Fitting a nanobody to a DUF4440 domain

A binder that settles on a mostly nonpolar patch of protein has to cover greasy side chains closely while leaving nearby charges and backbone groups with either partners or water. That was the problem posed by this DUF4440 domain-containing protein from Actinomycetota, where the site combined strands, a short helix and glycine-rich loops, with charged residues among them.

The target sequence was: MDDVESVLLSLKEQALAATKRGDGEFYRGYVADDAVAIVPVGVFDKAGIVAAMSAPGGGFQSTSITDTRVKVLNDDTGIVTYVAEFPGRGSVFVTTVYVRRDGQWQGVLYQQTPLRAQA

The starting nanobody was: QVQLQESGGGLVQAGGSLRLSCAASGRIPSDYDMGWFRQAPGTEREFVAAISWSRGDTYYADSVKGRFTISIDKAKNTVYLQMNSLKPEDTAVYYCAAGQFFGVSEDDVYWGQGTQVTVSS

The predicted pose of the binder on its target:
Amino acid sequence: MDDVESVLLSLKEQALAATKRGDGEFYRGYVADDAVAIVPVGVFDKAGIVAAMSAPGGGFQSTSITDTRVKVLNDDTGIVTYVAEFPGRGSVFVTTVYVRRDGQWQGVLYQQTPLRAQA
Amino acid sequence: QVQLQESGGGLVQAGGSLRLSCAASGRIPSDYDMGWFRQAPGTEREFVAAISWSRGDTYYADSVKGRFTISIDKAKNTVYLQMNSLKPEDTAVYYCAAGQFFGVSEDDVYWGQGTQVTVSS
């Protein structure tokens, strides 16, 4: 039985892999039409998210992921968080809110919270 | 090390046009995006348009698609934003940016000083 937690963890891994290969087409299905990304540089709509992921910078290639957690709110809503560490540039706490609509899971909110660099 | 200087902002009536320029000093890495963000008072800075420096692929926020055009002149190390059919809601400070826009910090991006665009009704 695939539960919501397993589905969302799989989506997180697929999204990380797509980001590393610059696969913006994956993001057209992965994020909802009303999706918003809030990152240190600013706020992006879906078109901006797809654009950014179609030619991502090299930082995502060496990112390490730790402390992944899933909070299931109900059968159609869940939150995935993790820490992404970019060597030499610091870490962010990443939050993605997923919703299921018409049988399809999509991200509706992506947020990076910068963390202090560790000595 | 990249420094960015915007120009071309100003006051324009609704329906009018402006062309923003962003001159870069120094070498722009081939894997960088160049682009424009904007921020109105009391709001978050938002994505407007981007172009990949090496490939020339262009991207636009839904709110400006069809009205704004981003382009580059590599010989002049310059990025342009042609803004047509301007609306009062386009009023903002426009920032040129270069770097990795989904990076971990604001420091992954070089910013210009900003240029004010004001669209009167």

Residues are numbered sequentially along each chain, without an antibody numbering scheme. All structures here were modeled, so every effect on binding is a prediction and none is a measurement.

At the start, the nanobody's framework residues F37, E44, F47 and W111 covered the target stretch from V41 to F44, while its R45 and F47 made backbone hydrogen bonds with target V43. In CDR2, Y59 lay against the target helix. In CDR3, F102 sat among hydrophobic target side chains, and D108 formed a salt bridge with target R89. Each round was compared with the working design, the best one up to that point.

Round 1 tried G103N in CDR3, and predicted affinity was essentially unchanged. The glycine had only grazed target P40 and Q112, and the asparagine just brushed target F86 and R89. Its amide found no steady hydrogen-bond partner, which may be why it added nothing. The working design kept glycine.

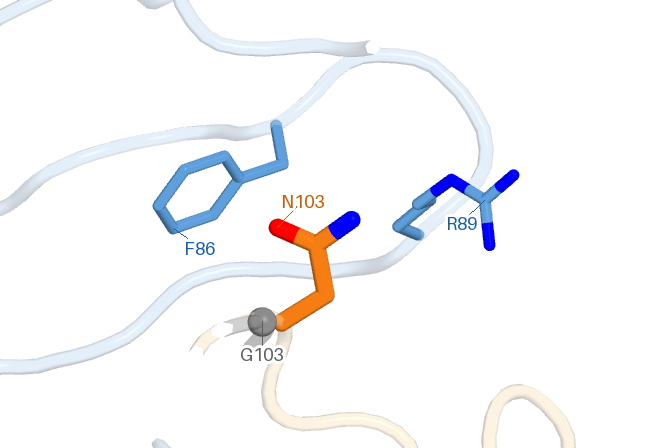
G103N near target F86 and R89, with the old side chain in gray, the new one in orange and target residues in blue. These views use one predicted model apiece and draw its polar contacts as dashes; a bond that most other predictions lack is treated as absent in the text.

In round 2, F102L was predicted to be tolerated. The phenylalanine had packed against target A37, V39, F44, A52, M53, F60 and Y110, whereas leucine reached only V39, A52 and M53. A smaller hydrophobic group apparently covered enough of this pocket, although the lost contacts alone would have suggested a cost. With no gain, phenylalanine stayed.

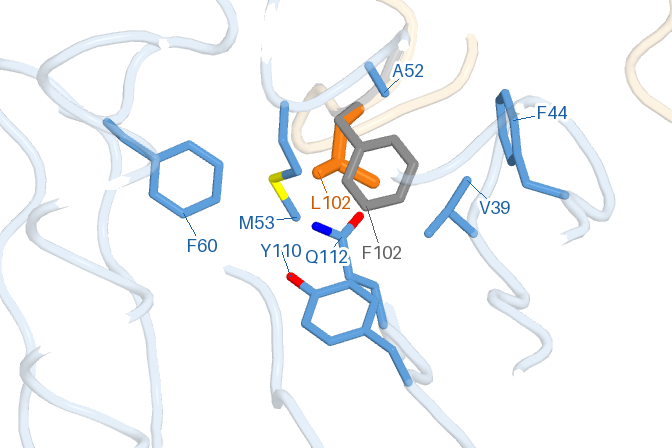
F102L with target V39, F44, A52, M53, F60, Y110 and Q112.

D108H, in round 3, made no real difference in silico. The aspartate's salt bridge to target R89 gave way to histidine packing against the same arginine. An imidazole is compact and polar and can lie against a guanidinium group, so it may have made up for the missing charge pair. The replacement was not kept.

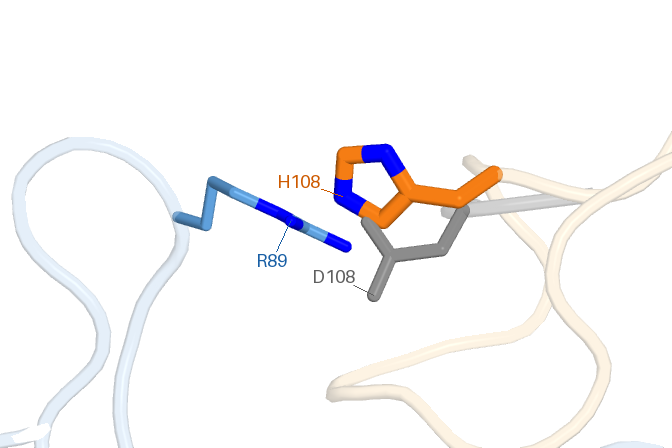
D108H beside target R89.

Round 4 put tyrosine at the same position, D108Y, and predicted affinity was far lower. The salt bridge to target R89 was gone, and the nanobody could no longer be placed on the target with confidence, leaving no new contacts to interpret. Since histidine had been tolerated, lost charge seemed an incomplete explanation, and the larger, less polar ring may have suited the spot poorly. Aspartate remained.

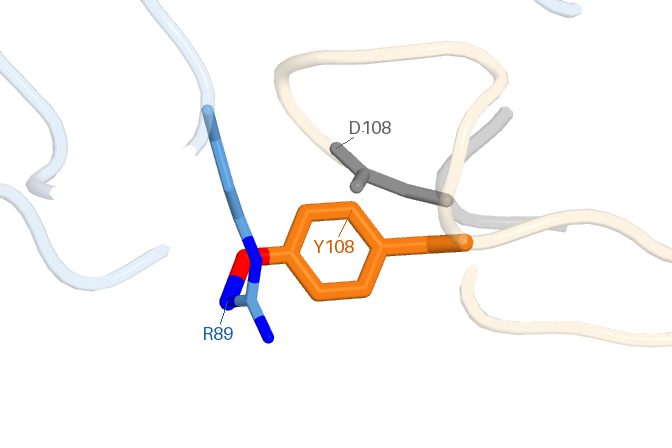
D108Y with target R89.

The CDR3 replacement of round 5, S105P, was predicted to be advantageous. Serine and proline each made only glancing contact with target P40, and the changes appeared elsewhere. Nanobody Y59 gained packing against target V50 and a hydrogen bond to target S54. Nanobody Q100 picked up target G58 but lost its hydrogen bond to R89, and nanobody V104 left target V92. Proline restricts the backbone, so it may have steadied the loop in a way that seated the whole binder better. S105P entered the working design.

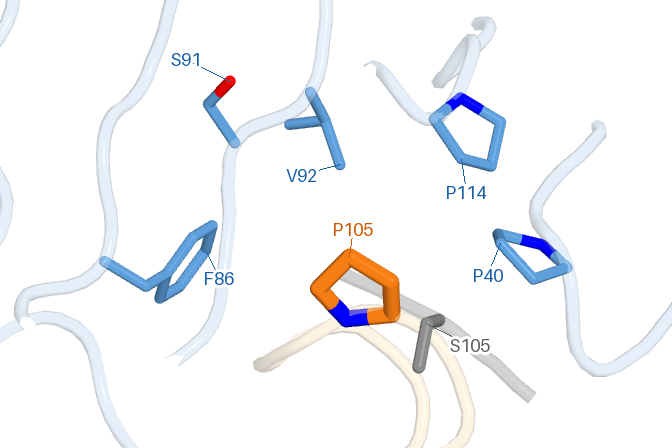
S105P with target P40, F86, S91, V92 and P114.

Round 6 tested D108L, which was predicted to be severely damaging. Leucine could not replace the salt bridge to target R89, and the model gave no trustworthy arrangement of the complex. Taken with the histidine and tyrosine results, this suggested that position 108 needed a compact, polar side chain beside the arginine. The leucine was discarded.

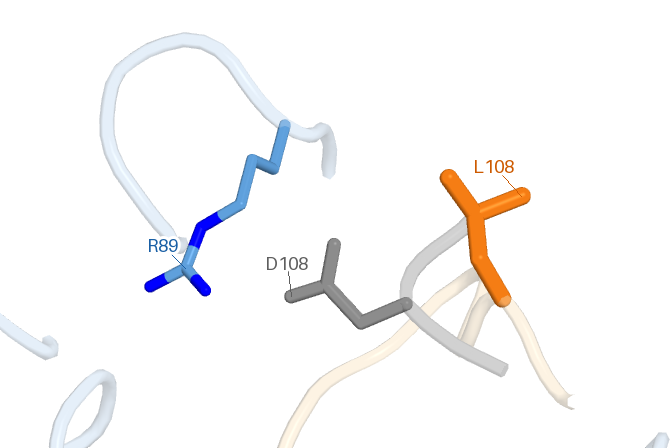
D108L with target R89.

Round 7 combined Y32N/V104I/D107E, and the variant outperformed the working design in silico. Position 32, in CDR1, had no steady target contact before or after. Isoleucine at 104 packed against target F86 and R89, as valine had. At 107, aspartate had scarcely reached target R89, while glutamate, longer by one methylene, packed against it and formed a salt bridge. That was the most visible change, but no replacement was tested alone, so the credit belonged to the set. All three were carried forward.

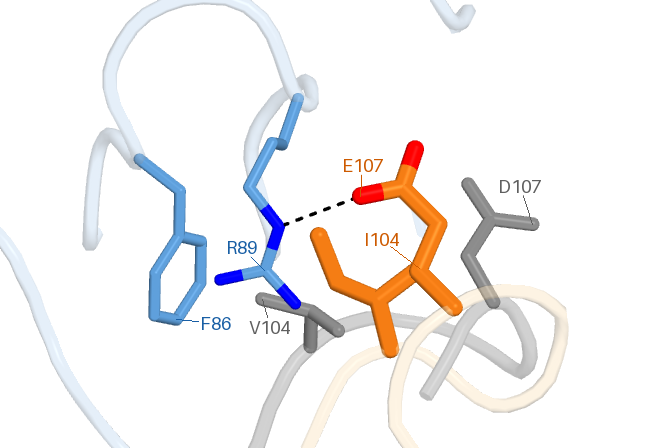
V104I and D107E with target F86 and R89.

With D33P in round 8, predicted affinity was higher. The CDR1 aspartate had lightly touched target A51, A52 and A55, and proline stayed in similarly faint contact with A51 and A55. Elsewhere, nanobody F47 gained packing against target A51 and nanobody P105 against target V41, while nanobody D31 lost its packing on target P56. Removing a carboxylate from beside a group of alanines may have lowered the cost of excluding water, and a stiffer backbone may also have helped. The working design took on this proline.

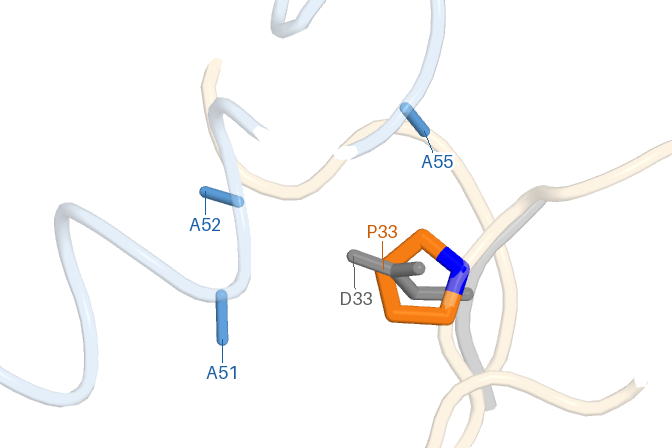
D33P near target A51, A52 and A55.

Round 9 brought D31N/F101W/P105G, which together were predicted to be neutral. Where D31 had hardly touched target A55 and P56, asparagine packed on P56 and hydrogen-bonded to its backbone. Tryptophan at 101 kept the phenylalanine's contacts with target F44 and A52 and added V41. Glycine at 105, however, gave up the proline's packing on target P40 and V41. Nanobody F47 also lost target A51, and Y59 lost its hydrogen bond to target S54. Gains and losses may have canceled, and the set was not adopted.

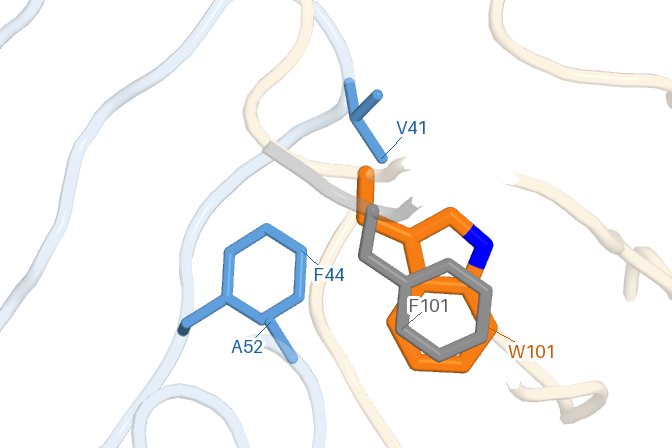
F101W with target V41, F44 and A52.

In round 10, R55S/F102Y/P105W underperformed in silico. Serine at 55, in CDR2, lost the arginine's hydrogen bond to the backbone of target S54. F102 had been packing against target A37, V39, F44, I49, A52, M53 and Y110, with a backbone hydrogen bond to Q112, but tyrosine touched only target M53 and G59. Tryptophan at 105 traded target P40 and V41 for F86, R89, G90 and V92, and nanobody I104 lost R89. A hydroxyl is costly to bury in a nonpolar pocket, and the bulky tryptophan may have redirected the loop, but the blame could not be divided among the three. None was kept.

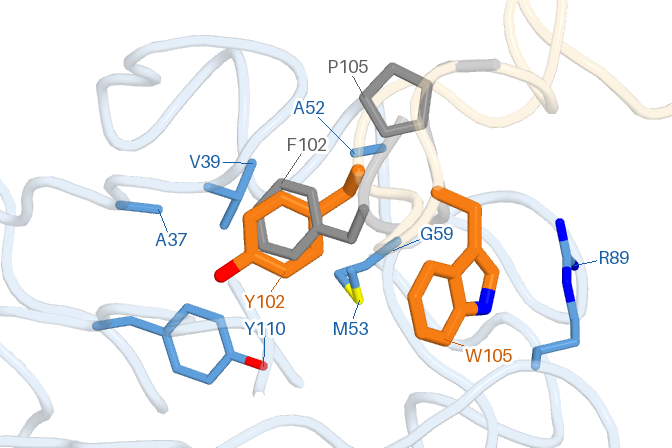
F102Y and P105W with target A37, V39, A52, M53, G59, R89 and Y110.

P105I, in round 11, left predicted affinity about where it was. The proline's packing on target P40 and V41 gave way to a faint contact between isoleucine and target R89. Nanobody I104 gained target G90 and V92, while E107 lost its salt bridge to R89. The loop seemed able to find a second, comparable arrangement, so proline was not the only workable residue here. It stayed in the working design nonetheless.

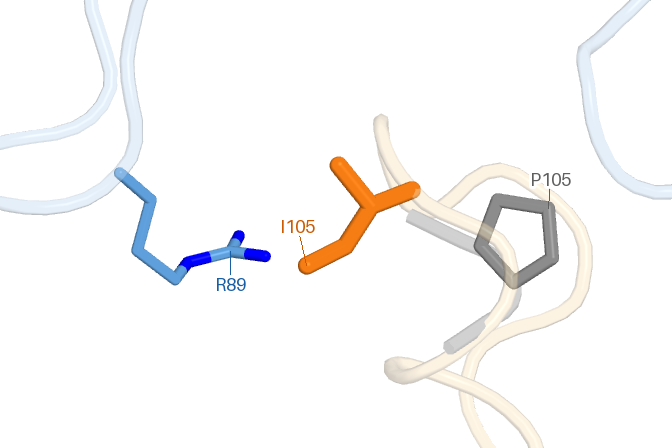
P105I beside target R89, with the old binder laid onto the new pose.

Round 12 turned to CDR2 with Y59V, and predicted affinity fell sharply. Tyrosine had packed against target V50 and A51 and hydrogen-bonded to S54, whereas valine touched target A47 and A51. Nanobody F47 also lost target A51, and P105 lost target V41. The short, branched side chain probably could not cover the helix as the ring had, and the loosening appeared to spread across the interface. Tyrosine was retained.

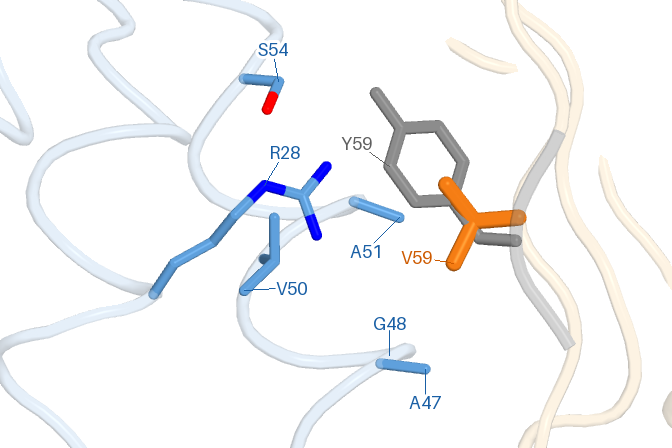
Y59V with target R28, A47, G48, V50, A51 and S54.

Round 13 made the replacement E107Y, which was predicted to be tolerated. The glutamate's salt bridge to target R89 was exchanged for tyrosine packing against that arginine. Aromatic rings can pair favorably with guanidinium groups, which may explain the even trade. Position 107 thus accepted a residue that its neighbor 108 had not, though the working design kept glutamate.

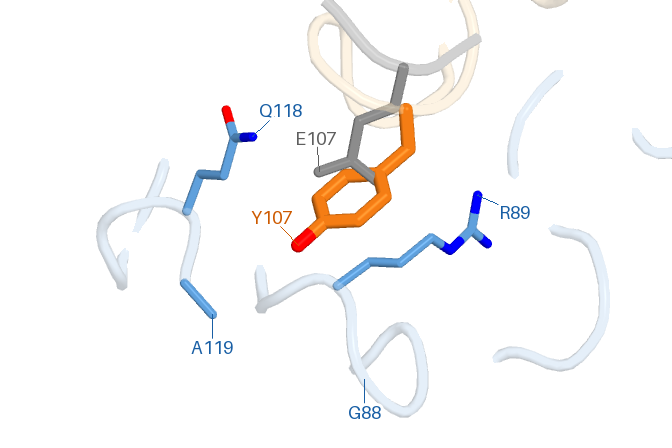
E107Y with target G88, R89, Q118 and A119.

Y59K, in round 14, was predicted to be damaging. Lysine preserved the packing on target V50 and A51 but not the hydrogen bond to S54. Nanobody F47 again lost target A51, while D31 gained target P56. The long aliphatic chain may have mimicked tyrosine better than valine did, yet it was flexible, charged and lacked a flat face to lay on the helix. It was not carried forward.

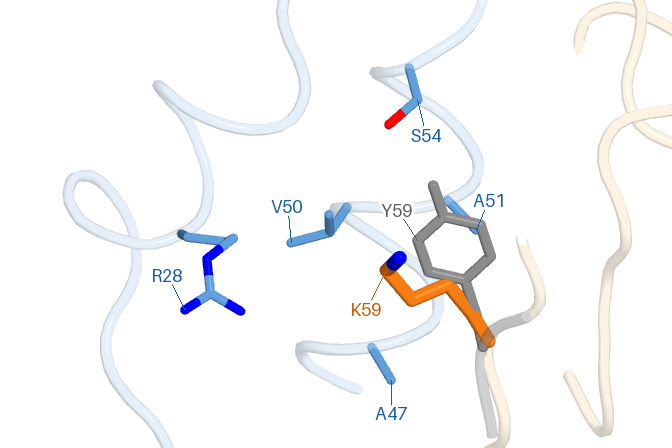
Y59K with target R28, A47, V50, A51 and S54.

Round 15 joined D31L/G103D/I104P, and the variant matched the working design in silico. Leucine at 31 lost even the aspartate's slight contact with target A55 and P56. Where G103 had skimmed target V41 and G59, aspartate packed on target G58 and hydrogen-bonded to the backbone of G59. Proline at 104 moved from target R89 to F86, V92 and Q112. Nanobody Q100 gained target G58, P105 shifted from target P40 and V41 to R89, and E107 lost its salt bridge. CDR3 seemed to have swapped one set of contacts for an equivalent one, and the working design was unchanged.

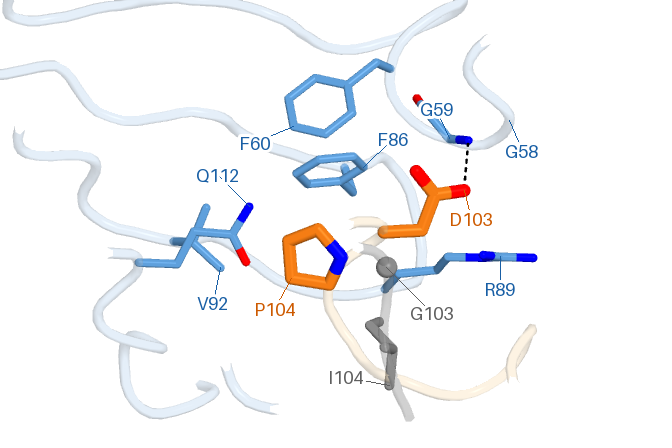
I104P and G103D with target G58, G59, F60, F86, R89, V92 and Q112.

Round 16 tested D31L alone, with no appreciable change in predicted affinity. Like aspartate, leucine only brushed target A55 and P56. Nanobody F102 gained packing on target G59, and G103 formed a backbone hydrogen bond with it, without evident benefit. Position 31 probably lay too near the rim for its chemistry to matter much, and aspartate stayed.

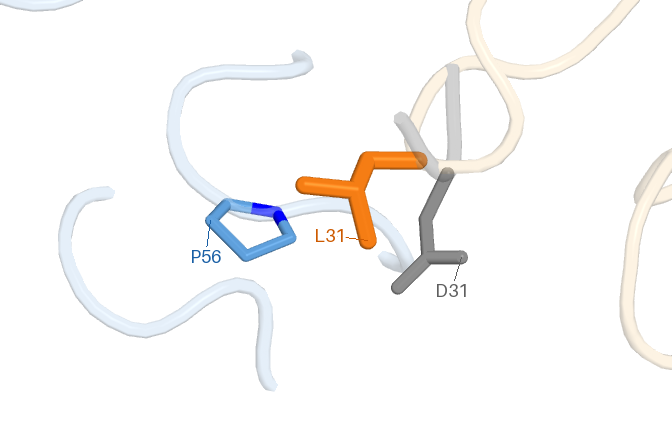
D31L near target P56.

In round 17, Y59F was predicted to be tolerated. Phenylalanine kept the packing on target V50 and A51 and lost the hydrogen bond to S54, while nanobody D31 gained target P56. Valine and lysine had lacked that hydrogen bond too, so the comparison pointed to the aromatic ring as the important part of tyrosine. The replacement brought no gain and was not adopted.

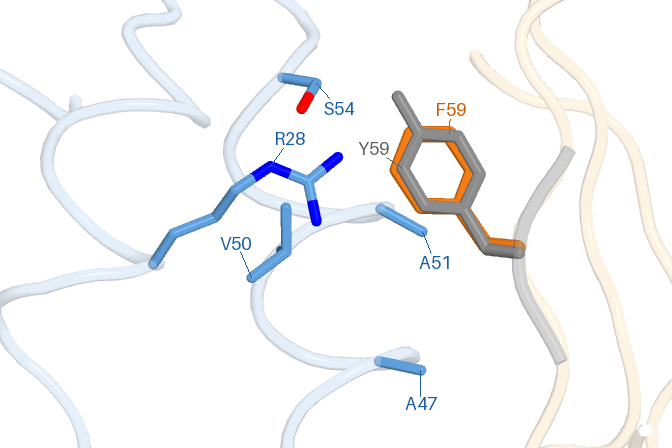
Y59F with target R28, A47, V50, A51 and S54.

The best design overall was the one from round 8, carrying Y32N/D33P/V104I/S105P/D107E. It far outperformed the starting nanobody in silico, and its interface was modeled with confidence.

Its sequence was: QVQLQESGGGLVQAGGSLRLSCAASGRIPSDNPMGWFRQAPGTEREFVAAISWSRGDTYYADSVKGRFTISIDKAKNTVYLQMNSLKPEDTAVYYCAAGQFFGIPEEDVYWGQGTQVTVSS

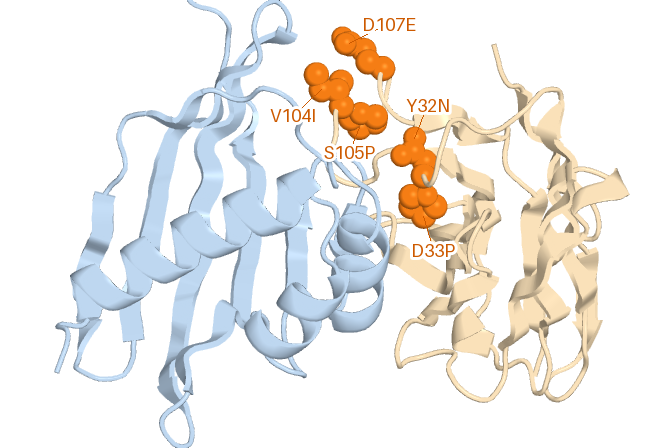
The whole final complex, with the target in pale blue, the binder in pale orange and the side chains that differ from the start as orange spheres.

The predictions favored a binder that covered the target's nonpolar surface and met R89 with polar partners at the edge. Nanobody F37, E44, R45, F47 and W111 held the target stretch from V41 to F44 in both the starting and final models, though they were never varied. Position 59 needed an aromatic ring on target V50 and A51, with the hydroxyl optional. Position 102 suited phenylalanine or leucine in the pocket around target V39, A52 and M53, with F101 packing nearby. Beside target R89, position 108 favored aspartate or histidine, while 107 accepted glutamate or tyrosine. Proline was favored over the starting residues at 33 and 105, with isoleucine comparable at 105, and positions 31 and 103 were permissive.

The replacements to avoid, by these predictions, were leucine or tyrosine at 108, valine or lysine at 59, and the combination R55S/F102Y/P105W. New contacts alone were no guarantee of higher predicted affinity, particularly when they came at the expense of existing ones.